# Designing a minibinder against a hemerythrin-like domain

The target is a hemerythrin-like domain-containing protein from the bacterium Dechloromonas. Domains of this family are typically bundles of four helices that hold iron.

Target sequence: MFGQGGFGMHKNYDAVVWDPAMSVGQPRLDYDHKLFIGFFNEMMAHADADVHSEFISGFLDKFMRYVGAHFVEEERYMTDIAYPGAEEHRRLHNETVEQLTHIFELTILGEQRAVSMLVDFIVQGYEHHLLVEDRKLAEFVRLRSQPIRYA

The binder is a 94-residue helical minibinder.

Starting binder sequence: MAKFTEEDFEELIDDYEKRYKRIYKEFKKNGGDVKKIEKKLEKLREAYEKILNAFYASKGSLDEDTRERIFFKLFLFSLILKRLEKEVEEEDDN

Modelled complex:
Amino acid sequence: MFGQGGFGMHKNYDAVVWDPAMSVGQPRLDYDHKLFIGFFNEMMAHADADVHSEFISGFLDKFMRYVGAHFVEEERYMTDIAYPGAEEHRRLHNETVEQLTHIFELTILGEQRAVSMLVDFIVQGYEHHLLVEDRKLAEFVRLRSQPIRYA
Amino acid sequence: MAKFTEEDFEELIDDYEKRYKRIYKEFKKNGGDVKKIEKKLEKLREAYEKILNAFYASKGSLDEDTRERIFFKLFLFSLILKRLEKEVEEEDDN
């Protein structure tokens, strides 16, 4: 049966499993990436959830707390090492918080599209923030720091 | 007293969300009585402040996970309230 909103715009995502090749050489970032992978897999397994479901409210509560904690710690770290990309990275964090806040608002309003927007947000966060931006930070640390760490 | 339980906060949060939703829907449907919407938003902000004050008075009696969850929800409420206040203010300038 084909219905409106039933034709998904989302790719079919297999569960992501942590692979050592995903490491950015920074243990704290690798740990946060492992946590994010858990959120990614959980959300993909429930991509058709009802916006009013206990799953969506519980997931969003946990995920938003995770995102906030990750950004706070990362920004603190960038300050500690005088990362030259810190301002641009912080700007991307602010944009991300605005997007997630809007999704949260839509869930309060009962808008089912919040669920597909959350799916898209998490996929985009995986592909761009974790795989691109945090890798840039880790590479700066590796090139600037003492060469006692393995990639 | 000002010492609230986790269930008390769940009820306060639920009531707040319902008030937010009603104000938002009224604004989108009627737009033209912006002054009335502004008054409702002022009262919603007062309700937010009361919940926040109750949280700080009660946080010593809440476990850590509960404190973090409630605090973060209140933070999000402040953000979406500010967004709506800005939208209403921009419409009033129209």

The site lies on two helical stretches of the target, D61 to V72 and V97 to L109. Its middle is largely nonpolar, with M64, V97, L100, F104, I108 and L109, while D61, R65 and E105 add charge. The binder meets it with helices 1 and 3. From helix 1, Y20, K21 and Y24 lie against target L109. From helix 3, F72, L76, F77 and I80 cover the nonpolar middle, E68 pairs with target R65, and R83 pairs with target E105.

Structures and binding outcomes here are all computed; nothing has been measured. Each step mutates the best design so far, called the baseline, and a mutation is carried forward only when the baseline changes.

## 1. E17→K

E17 sits on binder helix 1, where its side chain rests against target I108. The mutation reverses its charge. By the model, the variant is about as likely to bind as the baseline, which stays as it is. K17 still covers I108, and no charged partner on the target is seen for either residue, which may be why the swap matters so little.

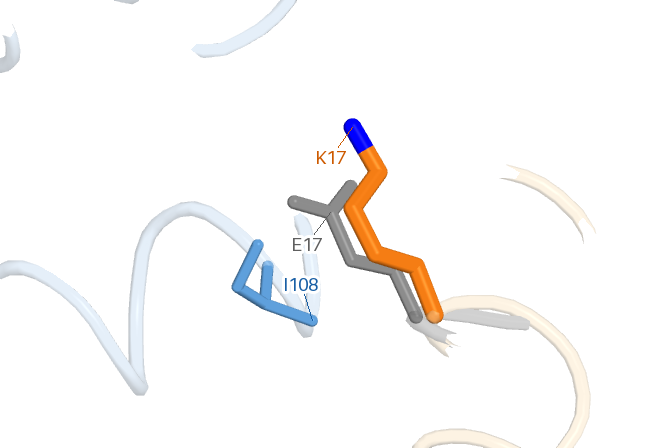
E17→K beside target I108, with the old side chain in gray, the new one in orange and the target in blue. Only one of the repeated predictions is pictured each time, with dashes for its possible hydrogen bonds; only those that persist from model to model count as bonds in the text.

## 2. I80→V

I80, on helix 3, packs against target F104 and E105. Valine is also nonpolar but one carbon shorter. The variant is predicted to bind about equally well, and the baseline is unchanged. V80 keeps both contacts, so the lost carbon is probably not critical here.

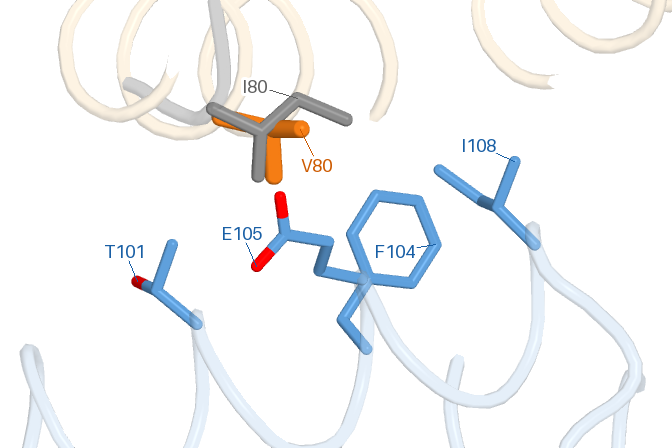
I80→V with target residues T101, F104, E105 and I108.

## 3. R69→S

R69, on helix 3, only grazes target R65. Serine is small and uncharged. This design is predicted to bind better, and it becomes the new baseline, with S69 carried forward. S69 hydrogen-bonds to target D61, although I80 loses its contact with F104 and R83 its hydrogen bond to H102. A likely reason for the gain is that two positive charges, binder R69 and target R65, no longer sit close together.

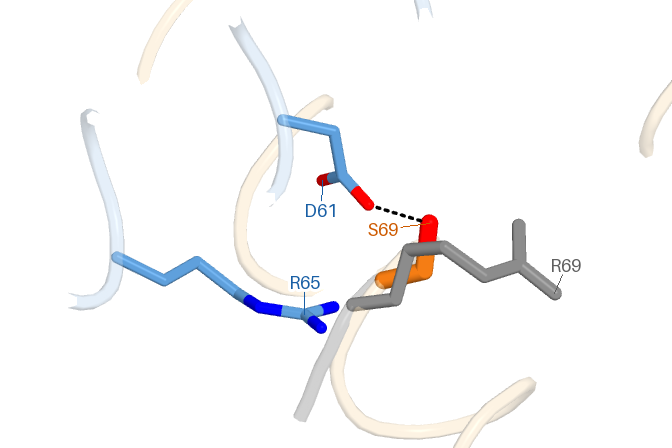
R69→S with target residues D61 and R65.

## 4. L76→F

L76 sits in the middle of helix 3, against target M64 and F104. The mutation swaps a branched nonpolar chain for a larger aromatic one. The model makes this variant far more likely to bind, so F76 joins S69 in the baseline. F76 keeps both contacts and adds L100 and T101. Nearby, I80 now touches T101 and F104, while F72 trades M64 for G68. The larger ring probably buries more nonpolar surface.

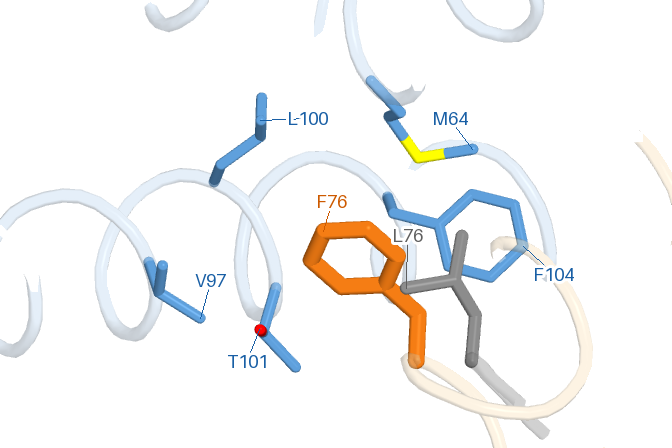
L76→F with target residues M64, V97, L100, T101 and F104.

## 5. Y24→R and I80→K

Two mutations come together. Y24, on helix 1, packs on target L109; I80 now lies against T101, F104 and E105. Both become long, positively charged chains. The pair is predicted to bind far worse, and the baseline stands. The model finds no reliable placement for the variant, so its contacts cannot be read. Putting charge where two side chains met nonpolar surface is a plausible cause, but the two mutations cannot be separated.

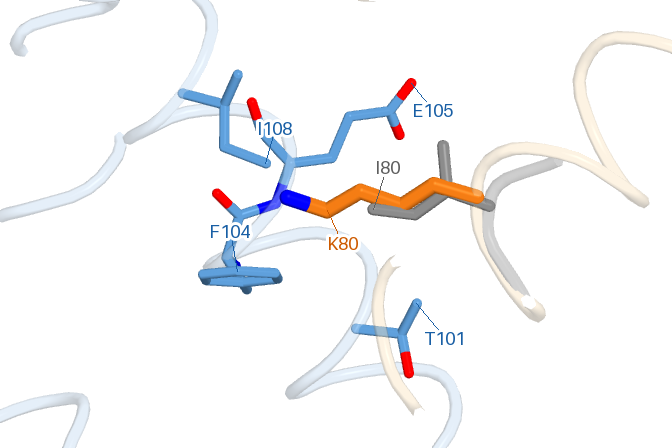
I80→K laid onto the earlier design's pose, with target residues T101, F104, E105 and I108.

## 6. L79→R

L79, on helix 3, makes only slight contact with target V97 and T101. Arginine is longer and positively charged. Predicted binding is essentially level with the baseline, which is kept. R79 packs on V97 and forms a salt bridge with target E98. That new pair brings no predicted gain, perhaps because the cost of drawing both charges out of water offsets it.

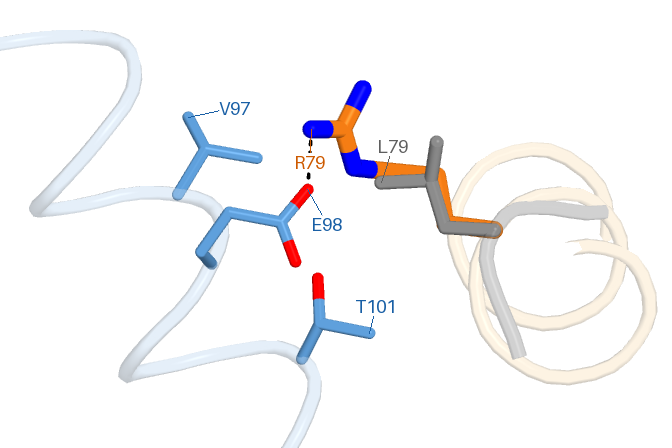
L79→R with target residues V97, E98 and T101.

## 7. F76→L and I80→P

Here F76, which touches target M64, L100, T101 and F104, returns to leucine, while I80, against T101, F104 and E105, becomes proline. The double variant is far less likely to bind, by the model, and is dropped. It has no dependable pose, so there are no new contacts to describe. F76→L alone would restore the design from before step 4, itself predicted to be much weaker. Proline, which disrupts helices, may add to the damage, but its share is not isolated.

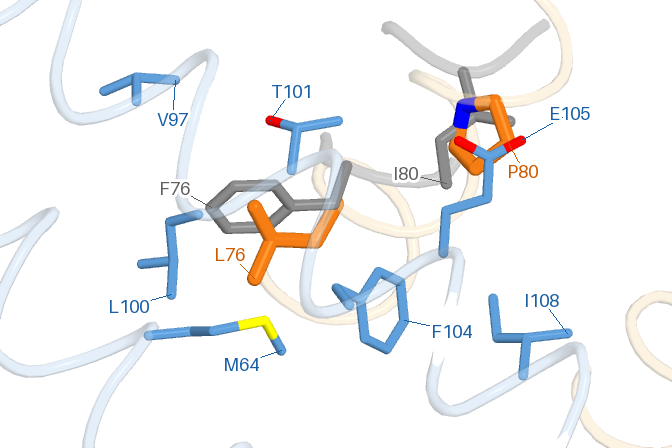
F76→L and I80→P laid onto the earlier design's pose, with target residues M64, V97, L100, T101, F104, E105 and I108.

## 8. E17→M

Position 17 is mutated again, this time from a charged residue touching target I108 to a nonpolar one of similar length. The variant is predicted to bind far worse, so E17 remains. M17 still packs on I108, and the only listed loss is I80's contact with T101. That hardly explains so large a drop. The position may favor a polar side chain, but this is a tentative reading.

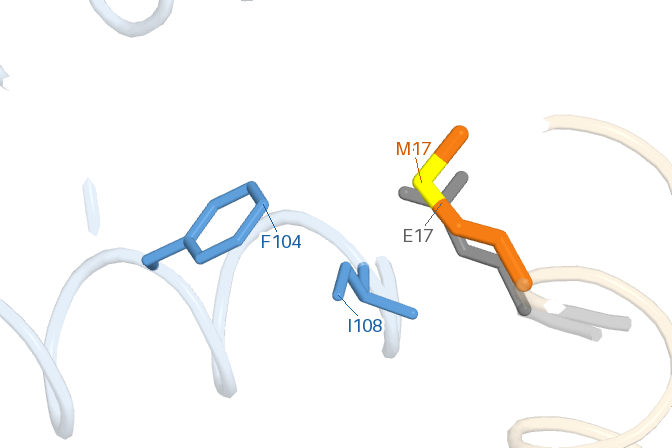
E17→M with target residues F104 and I108.

## 9. E17→K on the current baseline

This is the mutation from step 1, now made alongside S69 and F76. E17 still touches only I108 on the target. Again the model sees no real difference, and the baseline does not move. K17 reaches F104 as well as I108, and binder K73 gains a contact with target D61. The extra contacts bring no predicted benefit, and charge reversal at 17 looks tolerated in both settings.

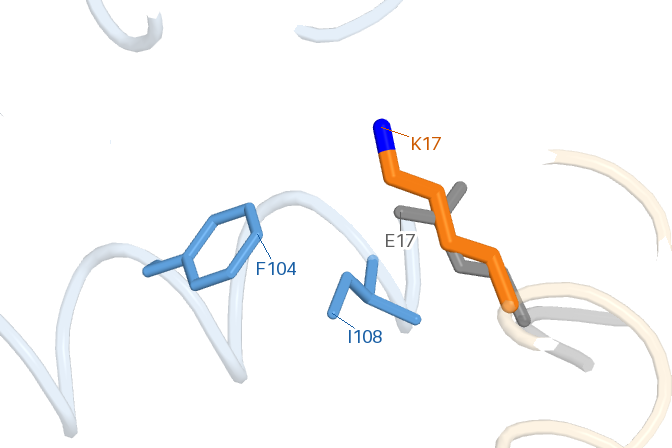
E17→K on the current baseline, with target residues F104 and I108.

## 10. F77→Y

F77, on helix 3, packs on target F104. Tyrosine keeps the ring and adds a hydroxyl. The result is a predicted tie, and F77 stays. Y77 holds F104 and also touches I108. The ring that does the packing is retained, which probably accounts for the small effect.

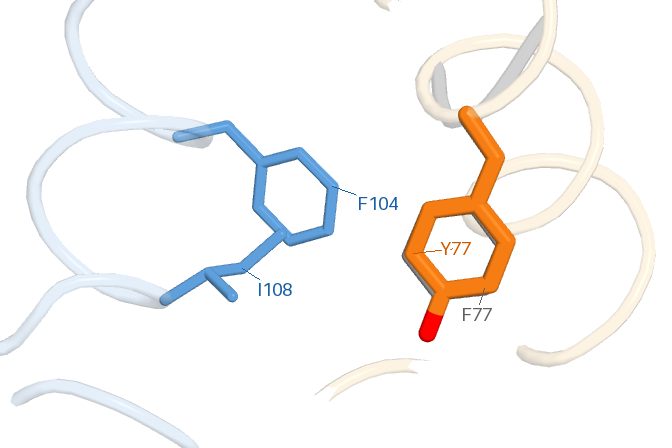
F77→Y with target residues F104 and I108.

## 11. S69→Y

In the current baseline S69 only brushes target D61 and R65. Tyrosine is much larger, but also uncharged. The variant is about as likely to bind as the baseline, by the model, and S69 is kept. Y69 packs on D61, and K21 picks up I108, while Y20 loses L109 and I80 loses T101. These gains and losses may roughly cancel.

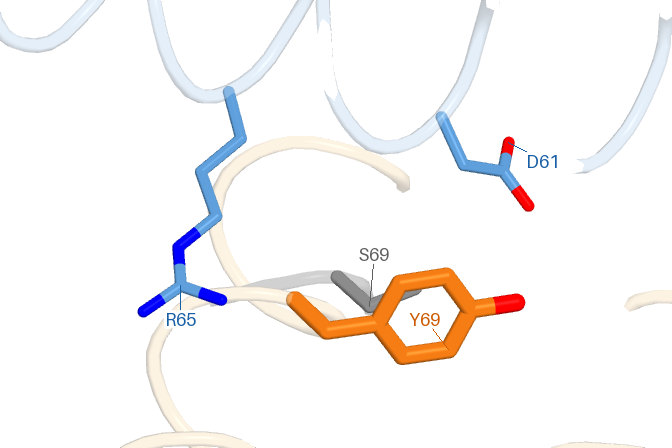
S69→Y with target residues D61 and R65.

## 12. D65→I

Binder D65, on helix 3, forms a salt bridge with target R65. Isoleucine cannot. Even so, predicted binding holds steady, and the baseline keeps D65. I65 barely meets R65, S69 gains a hydrogen bond to that arginine, and I80 loses T101. Binder E68 can also pair with R65, so the lost charge pair may be partly redundant.

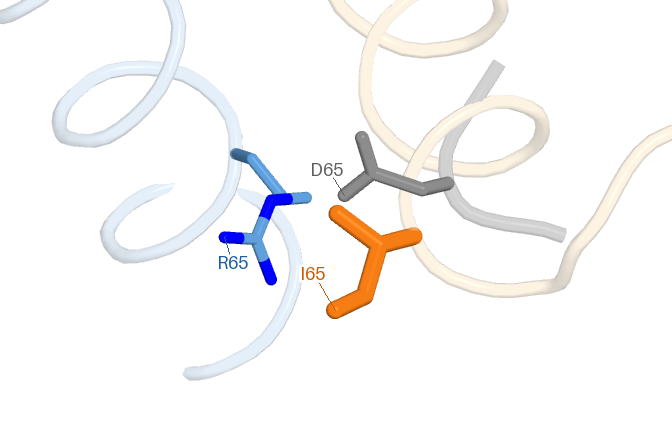
D65→I with target residue R65.

## 13. E17→K and L79→R

Two mutations already tried singly are now combined: E17, on target I108, and L79, close to V97 and T101. The pair is predicted to bind no better and no worse than the baseline, so neither is adopted. K17 touches F104 and I108, R79 packs on V97 and pairs with E98, K73 gains D61, and I80 loses T101. The result matches what each mutation does alone.

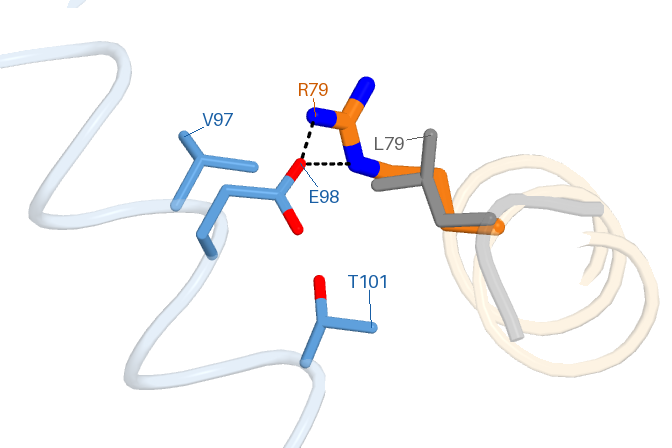
L79→R from the double variant, with target residues V97, E98 and T101.

## 14. E68→D

E68, on helix 3, packs on target R65 and forms a salt bridge with it. Aspartate has the same charge on a shorter chain. The model calls it even, and E68 stays. D68 scarcely touches R65, probably because it is too short. Binder D65 still offers that arginine a negative partner.

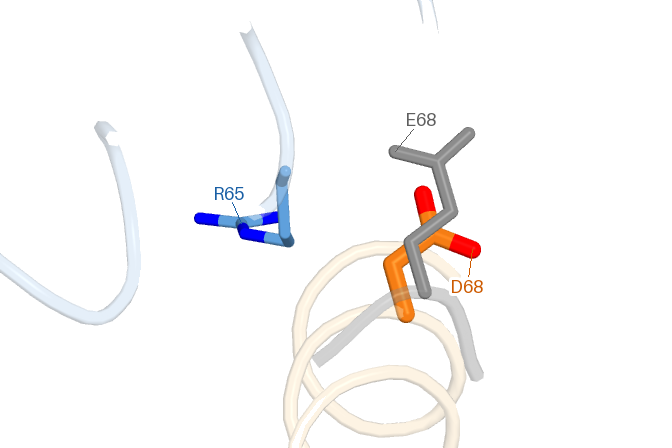
E68→D with target residue R65.

## 15. F72→L

F72, on helix 3, lies over target R65 and G68. Leucine is smaller and not aromatic. There is no meaningful change in predicted binding, and the baseline holds. L72 gives up G68 but touches M64 along with R65. A nonpolar side chain of either shape seems to serve here.

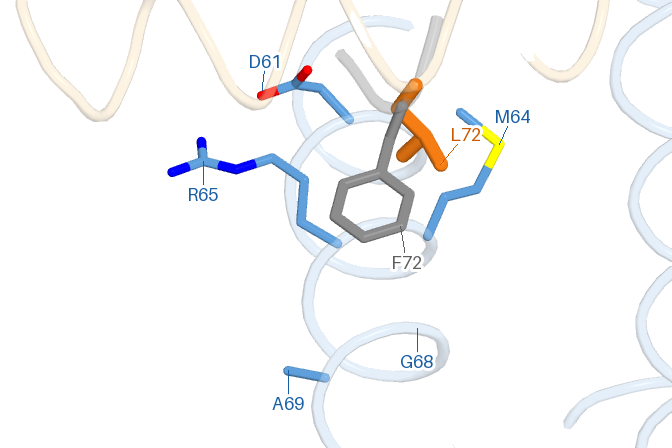
F72→L with target residues D61, M64, R65, G68 and A69.

## 16. L79→Y

Position 79, which barely contacts target V97 and T101, now receives a bulky aromatic residue. The variant is predicted to bind far worse and is set aside. Y79 itself gains contacts, packing on V97, E98 and T101, but on helix 1 Y20 loses E105 and K21 loses L109. A rigid ring may be harder to fit here than arginine's flexible chain, and may disturb how helix 1 sits.

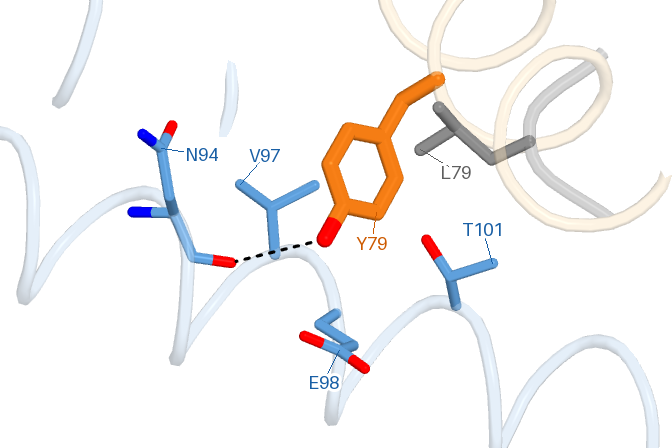
L79→Y with target residues N94, V97, E98 and T101.

## 17. E17→Q and F77→M

E17, on target I108, loses its charge but stays polar; F77, on F104, becomes a flexible, nonpolar methionine. Together they are predicted to bind better, and both enter the baseline. Q17 still covers I108 and M77 still covers F104. K73 gains D61 and F76 gains V97, while I80 loses T101. The added contacts may help, but nothing here shows which mutation matters more.

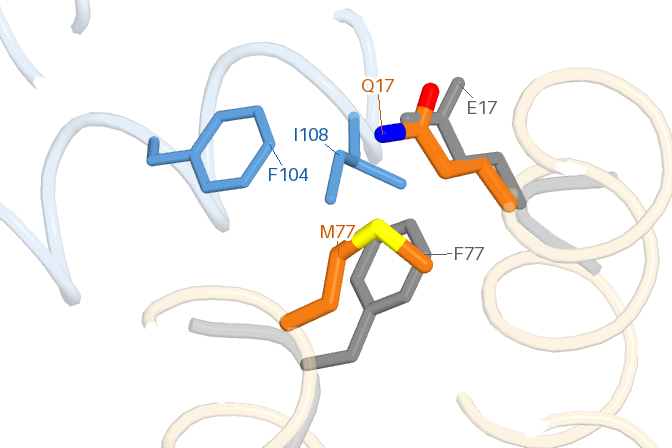
E17→Q and F77→M with target residues F104 and I108.

## The final design

The best design carries R69→S, L76→F, E17→Q and F77→M, and is predicted to bind far better than the starting binder.

Final binder sequence: MAKFTEEDFEELIDDYQKRYKRIYKEFKKNGGDVKKIEKKLEKLREAYEKILNAFYASKGSLDEDTRESIFFKLFFMSLILKRLEKEVEEEDDN

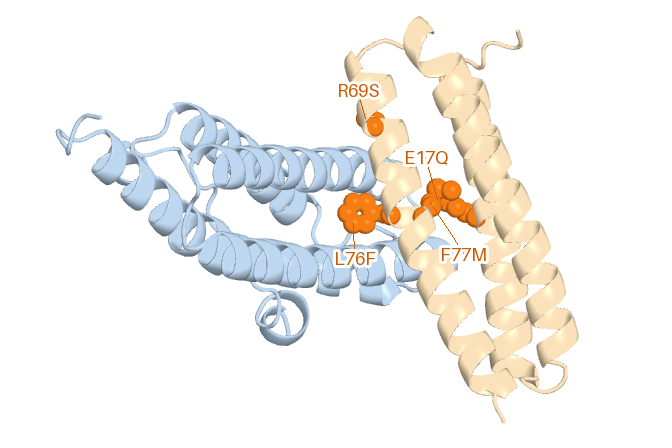
The whole final complex, with the target in pale blue, the binder in pale orange and the side chains that differ from the start as orange spheres.

## What this target wants from a binder

The predictions favor a nonpolar helix 3 face laid over the middle of the site. Position 76 is the clearest case: phenylalanine, reaching M64, V97, L100, T101 and F104 in the final design, is strongly preferred to leucine. Position 80 accepts isoleucine or valine against F104 and E105. Lysine and proline there appear only in failed pairs, so both are best avoided, though neither is proven to be the culprit. Position 72 takes phenylalanine or leucine. Position 77 takes phenylalanine or tyrosine, and methionine is part of a favorable pair.

Around target R65, the predictions favor removing positive charge from position 69, where serine and tyrosine do equally well. Acidic residues at 65 and 68 suit that arginine, yet weakening either one alone costs nothing; losing both is untested.

On helix 1, position 17 tolerates glutamate or lysine beside I108, and glutamine is part of the favorable pair. Methionine is strongly disfavored, for reasons the contacts do not show. Y24 covers L109, and its change to arginine was seen only in a failed pair.

Position 79 is a place for restraint: leucine or arginine will do, but tyrosine is strongly disfavored despite touching more of the target. More contacts at one residue do not guarantee better predicted binding if contacts elsewhere are lost.